# Designing a nanobody against Protein yippee-like

The target is Protein yippee-like: PTLCDPMDYSLPGCSSKTFQAYLPNCHRTYSCVHCRAHLANHDELISKSFQGSQGRAYLFNSVVNVGCGPAEERVLLTGLHAVADIHCESCKTTLGWKYEHAFESSQKYKEGKFIIELAHMVKDNGWE

The starting nanobody, numbered sequentially rather than by an antibody scheme: QVQLVESGGGLVQAGGSLRLSCAASGSTSSIAITGWYRQAPGKQRELVAAINSGGITNYADSVKGRFTISRGNAKNTVYLQMNSLSVEDTAVYYCAAATGRTSSPYPGKGAELYWGQGTQVTVSS

Structure prediction before any mutation:
Amino acid sequence: PTLCDPMDYSLPGCSSKTFQAYLPNCHRTYSCVHCRAHLANHDELISKSFQGSQGRAYLFNSVVNVGCGPAEERVLLTGLHAVADIHCESCKTTLGWKYEHAFESSQKYKEGKFIIELAHMVKDNGWE
Amino acid sequence: QVQLVESGGGLVQAGGSLRLSCAASGSTSSIAITGWYRQAPGKQRELVAAINSGGITNYADSVKGRFTISRGNAKNTVYLQMNSLSVEDTAVYYCAAATGRTSSPYPGKGAELYWGQGTQVTVSS
């Protein structure tokens, strides 16, 4: 069915919008813990093996209803990266970060991808 | 504010060893990660090794088994022991340090990145 196609989730992740995007109820979705805005389709999950300041974090290929701060260079254990903090566009709560650039070739798979910490999201639709 | 000064570079024959030091001064208690990077002429700066405040390390594949990063607990100094050097290790070596949150390299407000001026390592055949 076309309503469940990934195309509905291809909106630019860090683009500000004048309206809230919705993920179809037939997908397993994650929502902002604070305001329940939709954030990501479980089908876009790349990895559960990341860490943030508040515990586990998930790496997603794409997200919705997310705004980005400015990209800044960071020295991580895996080398130099340019990352931007991300926040829920609806309520402005902090969510995690977006990898804008990875300087080490082994880390390029992260470019353009989004980290959301589990502490900032809840399972919403499609899990029951 | 953090200042980083590298030392220990120089000329060494292939197969030899050098130990680089990165001495940090200023507000050093806020440093979450220190790392060594290198840049050969015409190439991009690349990670060599990094160590976080908890002592966890990471190494570039090209130096694993040959280089060791360590920290002096009573000093604000990070070392890079470089063994079995080859001509491909010739580069300017830079120390970098990042401030941040105490428990993670998580990027956030107030994080600062500092670089040293670099020290030349030249490996002759």

All structures here, and all verdicts on whether binding rises, falls or holds, are computed rather than measured.

## Around target residues V75 to L77

Step 1. Binder residue I33, in CDR1, rests against target V75 and L76. With the substitution I33L, would the complex be more or less stable?

Result: About equally stable, as predicted, so the starting design remains the parent sequence, the one to beat. Leucine also reaches target L77, but binder I56 loses L77 and binder A111 loses target R74. These changes may cancel out.

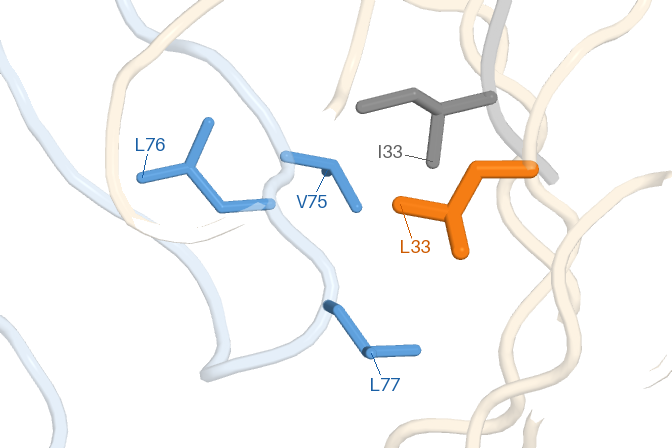
I33L beside target V75, L76 and L77, with the old side chain gray, the new one orange and target residues blue. These views use one predicted model apiece and draw its polar contacts as dashes; the discussion ignores those that don't recur across predictions.

Step 2. Binder I33 touches target V75 and L76, G108 grazes target R74 and D85, and L113 meets target E73 and V75. Would I33T, G108E and L113R together leave binding unaffected?

Result: No, predicted binding drops. The variant cannot be placed reliably on the target. Making hydrophobic positions polar or charged may be costly, but no substitution can be singled out.

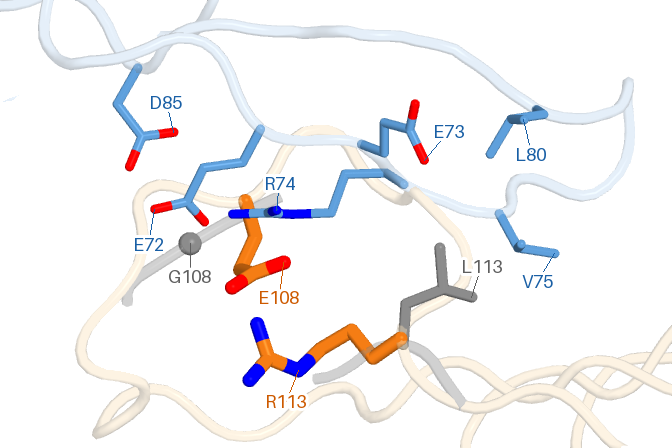
G108E and L113R laid onto the parent pose, near target E73, R74, V75 and D85.

Step 3. Binder A98, in CDR3, only just reaches target V75. Should the A98S variant bind worse than the parent sequence?

Result: No, it is predicted to bind better, and A98S is carried forward. Serine sits against target V75 and hydrogen-bonds to its backbone. The small hydroxyl probably helps by finding a polar partner while adding little bulk.

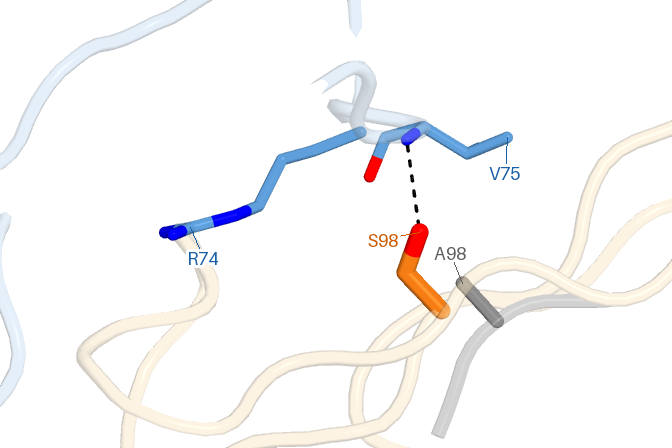
A98S beside target R74 and V75.

Step 4. Binder L113 lies against target E73 and V75. Gain, loss or no change from L113S?

Result: Essentially no predicted change, so leucine stays. Serine trades those contacts for a hydrogen bond to the V75 backbone. Binder I33, A96 and P105 pick up target L77, V75 and W97 respectively, while binder N52 loses L77. The gains and losses seem to balance.

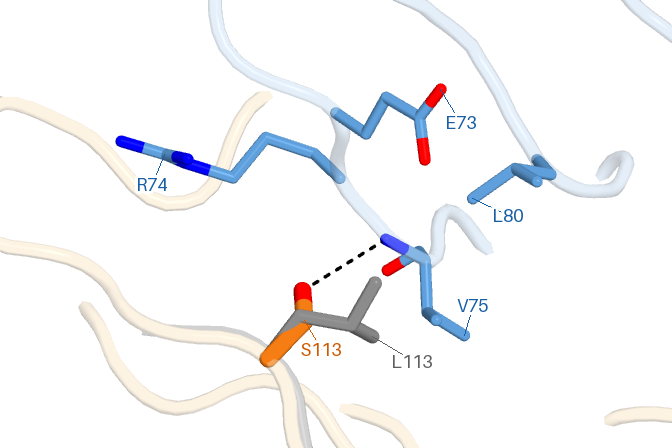
L113S beside target E73, R74, V75 and L80.

Step 5. Binder N58, in CDR2, touches target L77 and hydrogen-bonds to its backbone. Would N58S make the complex more or less stable?

Result: Less stable in the prediction. Serine keeps the same interactions, so its own contacts do not explain the drop. Binder N52 does lose touch with target L77, which may contribute.

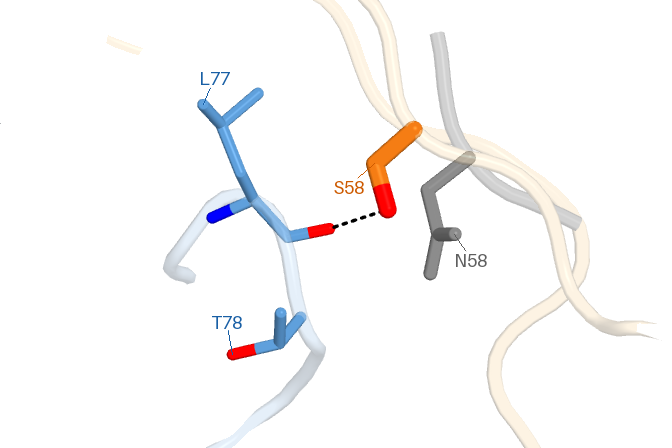
N58S beside target L77 and T78.

## CDR1 and CDR3

Step 6. Binder S104 sits against target S53. Is it true that S104G would leave binding unaffected?

Result: Yes, predicted binding is essentially unaffected, and the parent sequence stands. Glycine makes no lasting contact with the target, which suggests that this serine's contact contributes little.

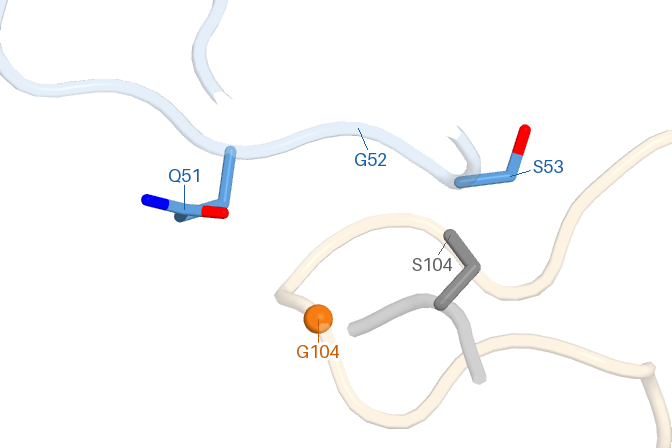
S104G near target Q51, G52 and S53.

Step 7. Binder A32, in CDR1, has no consistent contact with the target. Should we expect A32V to bind worse than the parent sequence?

Result: No, computed binding improves, and A32V is kept. Valine makes no consistent contact either, so the contacts offer no explanation. It might help shape the binder's own loop.

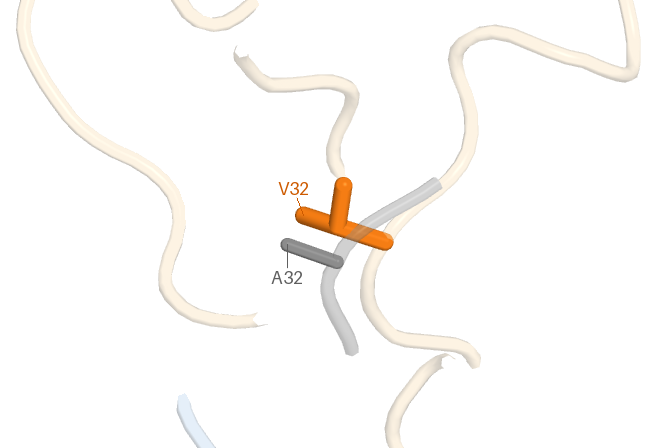
A32V, with no target residue close enough to be drawn.

Step 8. Binder R101 has no steady partner on the target, K109 touches target D85, and L113 meets target E73 and V75. Gain, loss or no change from combining R101K, K109P and L113S?

Result: A predicted gain, and all three enter the parent sequence. K101 still has no steady partner. P109 lies across target D85, T94, G96 and W97, while S113 touches target V75 and hydrogen-bonds to its backbone. The backbones of binder G110 and A111 now hydrogen-bond to target D85 and R74 respectively. Binder A96 gains target V75, and binder P107 loosens from target L76.

Proline restricts the backbone and may hold CDR3 in a shape that suits the target's strands. L113S alone was neutral earlier, but that does not settle which substitution earns the credit here.

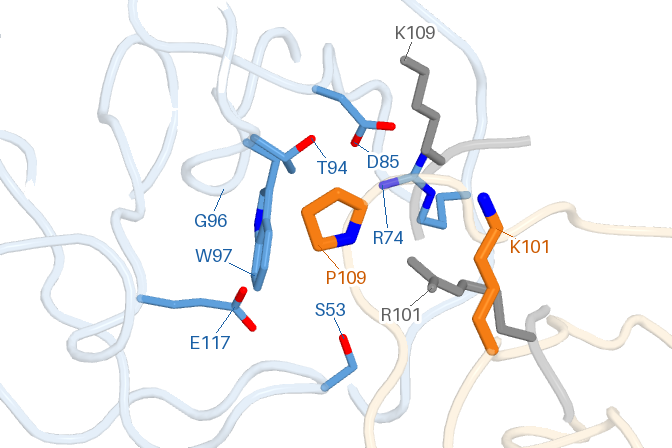
K109P and R101K, with target residues including R74, D85, T94, G96 and W97.

Step 9. Binder S98 and T102 hydrogen-bond to the backbones of target V75 and S53 respectively, while K101 has no regular contact. If S98T, K101P and T102G went in, would the complex be more or less stable?

Result: Far less stable, by prediction, with no dependable pose. Crowding at 98, a proline bend at 101 or the missing hydroxyl at 102 could each be responsible.

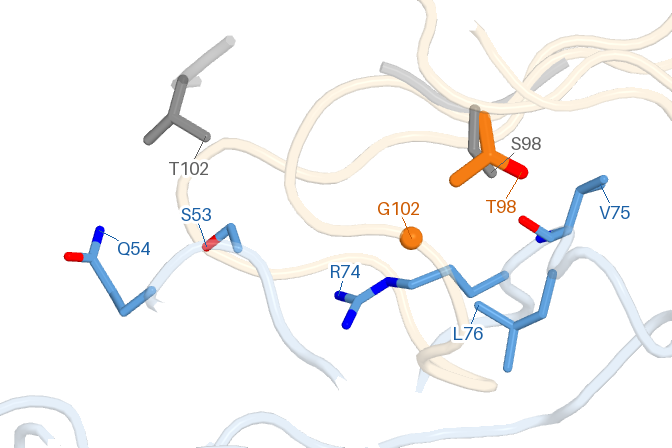
S98T and T102G laid onto the parent pose, near target S53, Q54, R74, V75 and L76.

Step 10. Binder S98 nestles against target V75 and hydrogen-bonds to its backbone. Is it true that S98Q would make no difference to binding?

Result: No, modelled binding drops sharply. Glutamine keeps those interactions and adds target R74, but the pose shifts. Binder Y37 no longer packs against target L80, and binder P109 loses target D85 and T94. The longer side chain probably fits only by displacing the binder.

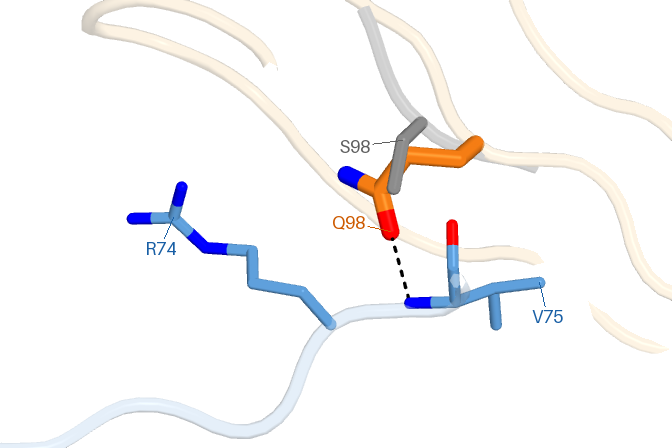
S98Q beside target R74 and V75.

Step 11. Binder G108 now brushes target S53, R74 and W97. Should G108E, on its own, bind worse than the parent sequence?

Result: Yes, it is predicted to bind far worse. Glutamate meets target S53, and its backbone hydrogen-bonds to target R74. The binder shifts, however: its Y106 trades target G52 for W97, its S104 loses S53, and its P109 loses target D85. This stretch of loop may need glycine's small size or flexibility.

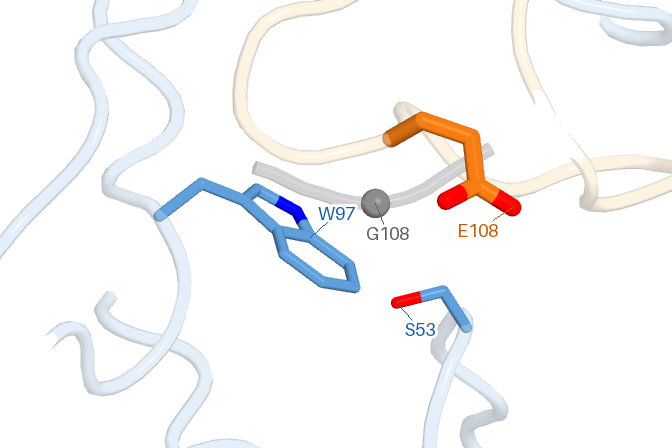
G108E beside target S53 and W97.

Step 12. Binder V32 and K101 lack steady target contacts, whereas T102 hydrogen-bonds to the backbone of target S53. Gain, loss or no change from V32S, K101P and T102G?

Result: A large predicted loss, and no trustworthy pose emerges. K101P and T102G also appear in step 9, which casts suspicion on that pair, but V32S removes a valine that helped earlier. The causes cannot be separated.

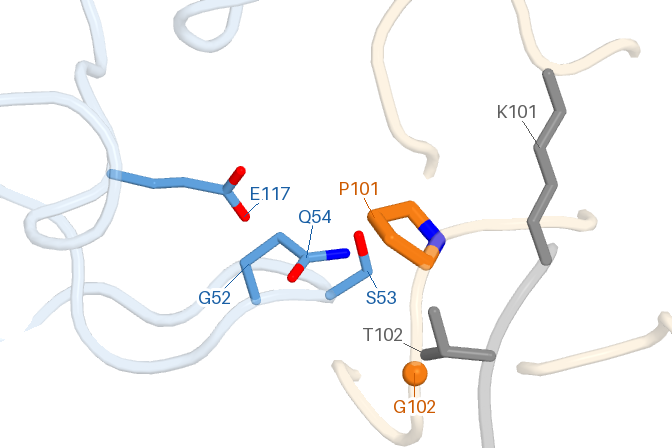
K101P and T102G laid onto the parent pose, near target G52, S53, Q54 and E117.

## The binder surface facing target V75 and L77

Step 13. Binder A96, S98 and S113 all touch target V75, and the serines hydrogen-bond to its backbone. Would A96G, S98G and S113Y make the complex more or less stable?

Result: Much less stable, as computed, and the binder's placement is uncertain. The glycines remove side chains, and tyrosine puts a large ring where a small hydroxyl was. Together they plausibly spoil the fit around V75.

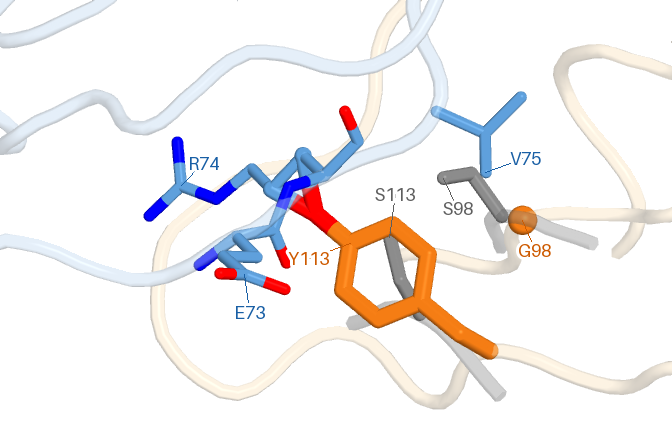
S113Y and S98G near target E73, R74 and V75.

Step 14. Binder A50, in CDR2, lies against target L77. Would binding be unaffected by A50Y?

Result: No, predicted binding falls steeply. With no reliable pose, the new contacts are unknown. The space beside L77 probably accommodates a methyl group but not an aromatic ring.

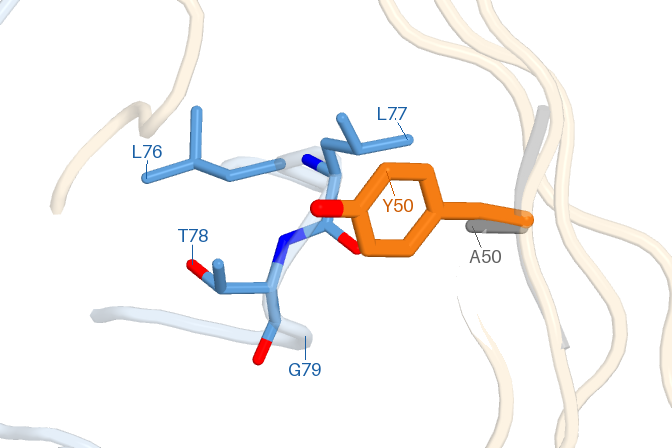
A50Y laid onto the parent pose, beside target L76, L77, T78 and G79.

## CDR3 near target S53 and D85

Step 15. Binder G110 hydrogen-bonds through its backbone to target D85. Should the G110I variant bind worse than the parent sequence?

Result: Yes, far worse in the prediction. Isoleucine loses that bond and only skims target R74. Binder Y106, P109 and A111 also lose their packing against target G52, G96 and R74 respectively. A branched residue may be unable to adopt the backbone shape that glycine allows.

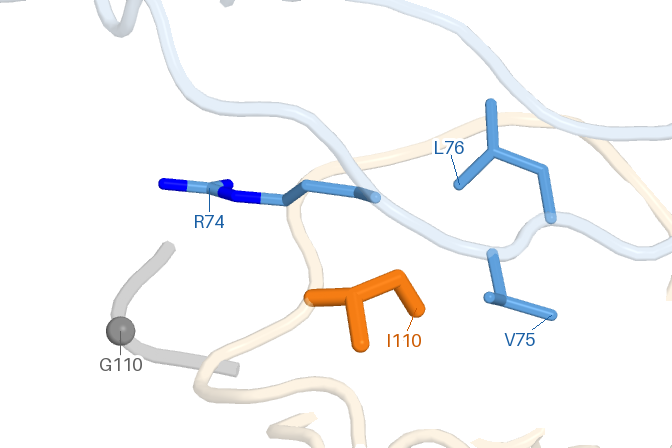
G110I, with the parent binder laid onto the new pose, near target R74, V75 and L76.

Step 16. Binder Y106 rests on target Q51 and G52. Gain, loss or no change from Y106T?

Result: A predicted loss. Threonine gives up those contacts and merely brushes target S53. It is probably too short to cover the target loop as the flat ring does.

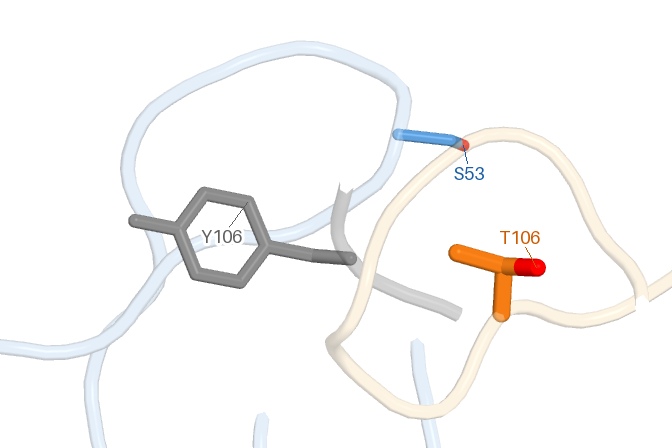
Y106T, with the parent binder laid onto the new pose, near target S53.

Step 17. Binder N58 and T102 hydrogen-bond to the backbones of target L77 and S53 respectively, and P109 covers target D85, T94, G96 and W97. With N58F, T102S and P109K, would the complex be more or less stable?

Result: It is predicted to be far less stable, with no convincing pose. Phenylalanine's side chain cannot make asparagine's hydrogen bond, and lysine lacks proline's rigidity. Either could matter, as could the milder change at 102.

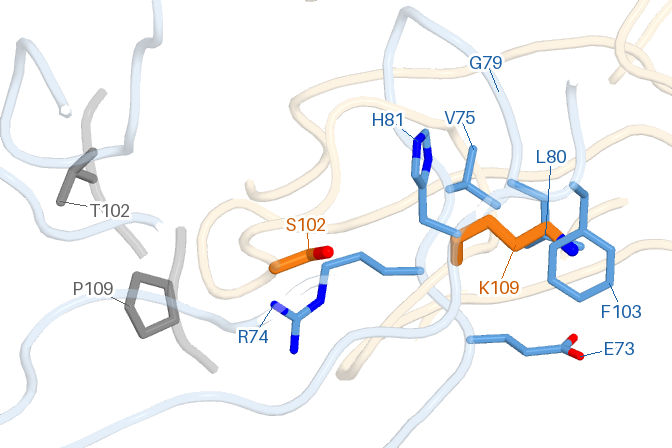
P109K and T102S laid onto the parent pose, with target residues including E73, R74, V75 and L80.

Step 18. Binder P107 lightly touches target G52, S53, V75, L76 and W97. Is it true that P107G would leave binding as it is?

Result: No, computed binding drops greatly. Glycine grazes target Q51 and L76, while binder Y37, S104 and Y106 lose their packing against target L80, S53 and Q51 respectively. The proline likely matters more for bracing the loop than for its own light contacts.

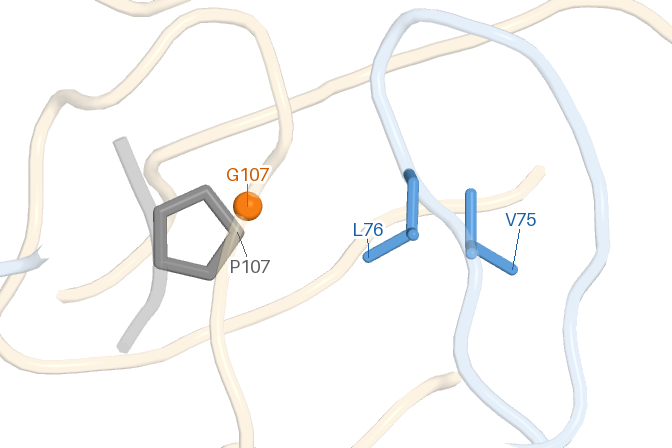
P107G near target V75 and L76.

## The whole interface

The best design is the one from step 8, carrying A32V, A98S, R101K, K109P and L113S. It is predicted to bind far better than the start, though its modelled interface is only moderately confident.

Its sequence is: QVQLVESGGGLVQAGGSLRLSCAASGSTSSIVITGWYRQAPGKQRELVAAINSGGITNYADSVKGRFTISRGNAKNTVYLQMNSLSVEDTAVYYCAASTGKTSSPYPGPGAESYWGQGTQVTVSS

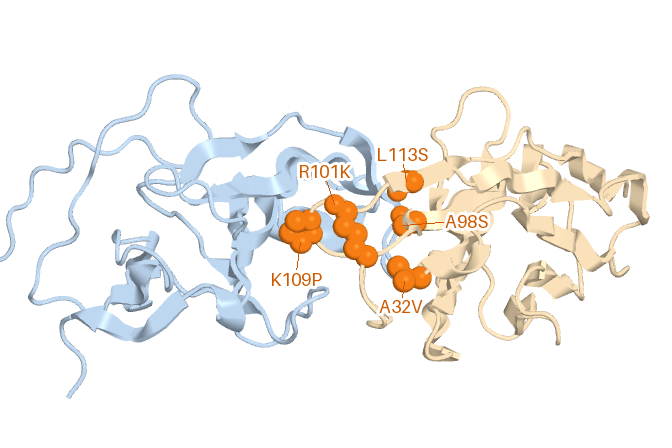
The final complex, with the target pale blue, the binder pale orange and the side chains that differ from the start as orange spheres.

What does this target want from a binder? The predictions favor one that covers target R74 to L80, packing around V75 and L77 while hydrogen-bonding to the backbone. Around target V75, they favor binder serine at 98, alongside A96 and S113, although serine and leucine fare alike at 113 when compared alone. Around target L77, they favor a small residue at binder 50 and asparagine over serine at 58, with isoleucine or leucine at 33. Binder I56 and the framework residues Y37, L47 and W115 complete this surface but are untested.

In CDR3, the predictions favor a ring at 106 against target Q51 and G52, proline at 107 and glycines at 108 and 110, the last three apparently for loop shape. Binder P109 on the target's strands and T102 at target S53 belong to the favored arrangement, though neither is tested alone. Valine is preferred to alanine at binder 32 despite having no steady target contact.

The predictions argue against bulk at binder 50 or 98, against large side chains in place of the glycines at 108 and 110, and against loosening the loop at 107. A substitution that adds a local contact can still fare far worse when the rest of the binder shifts with it.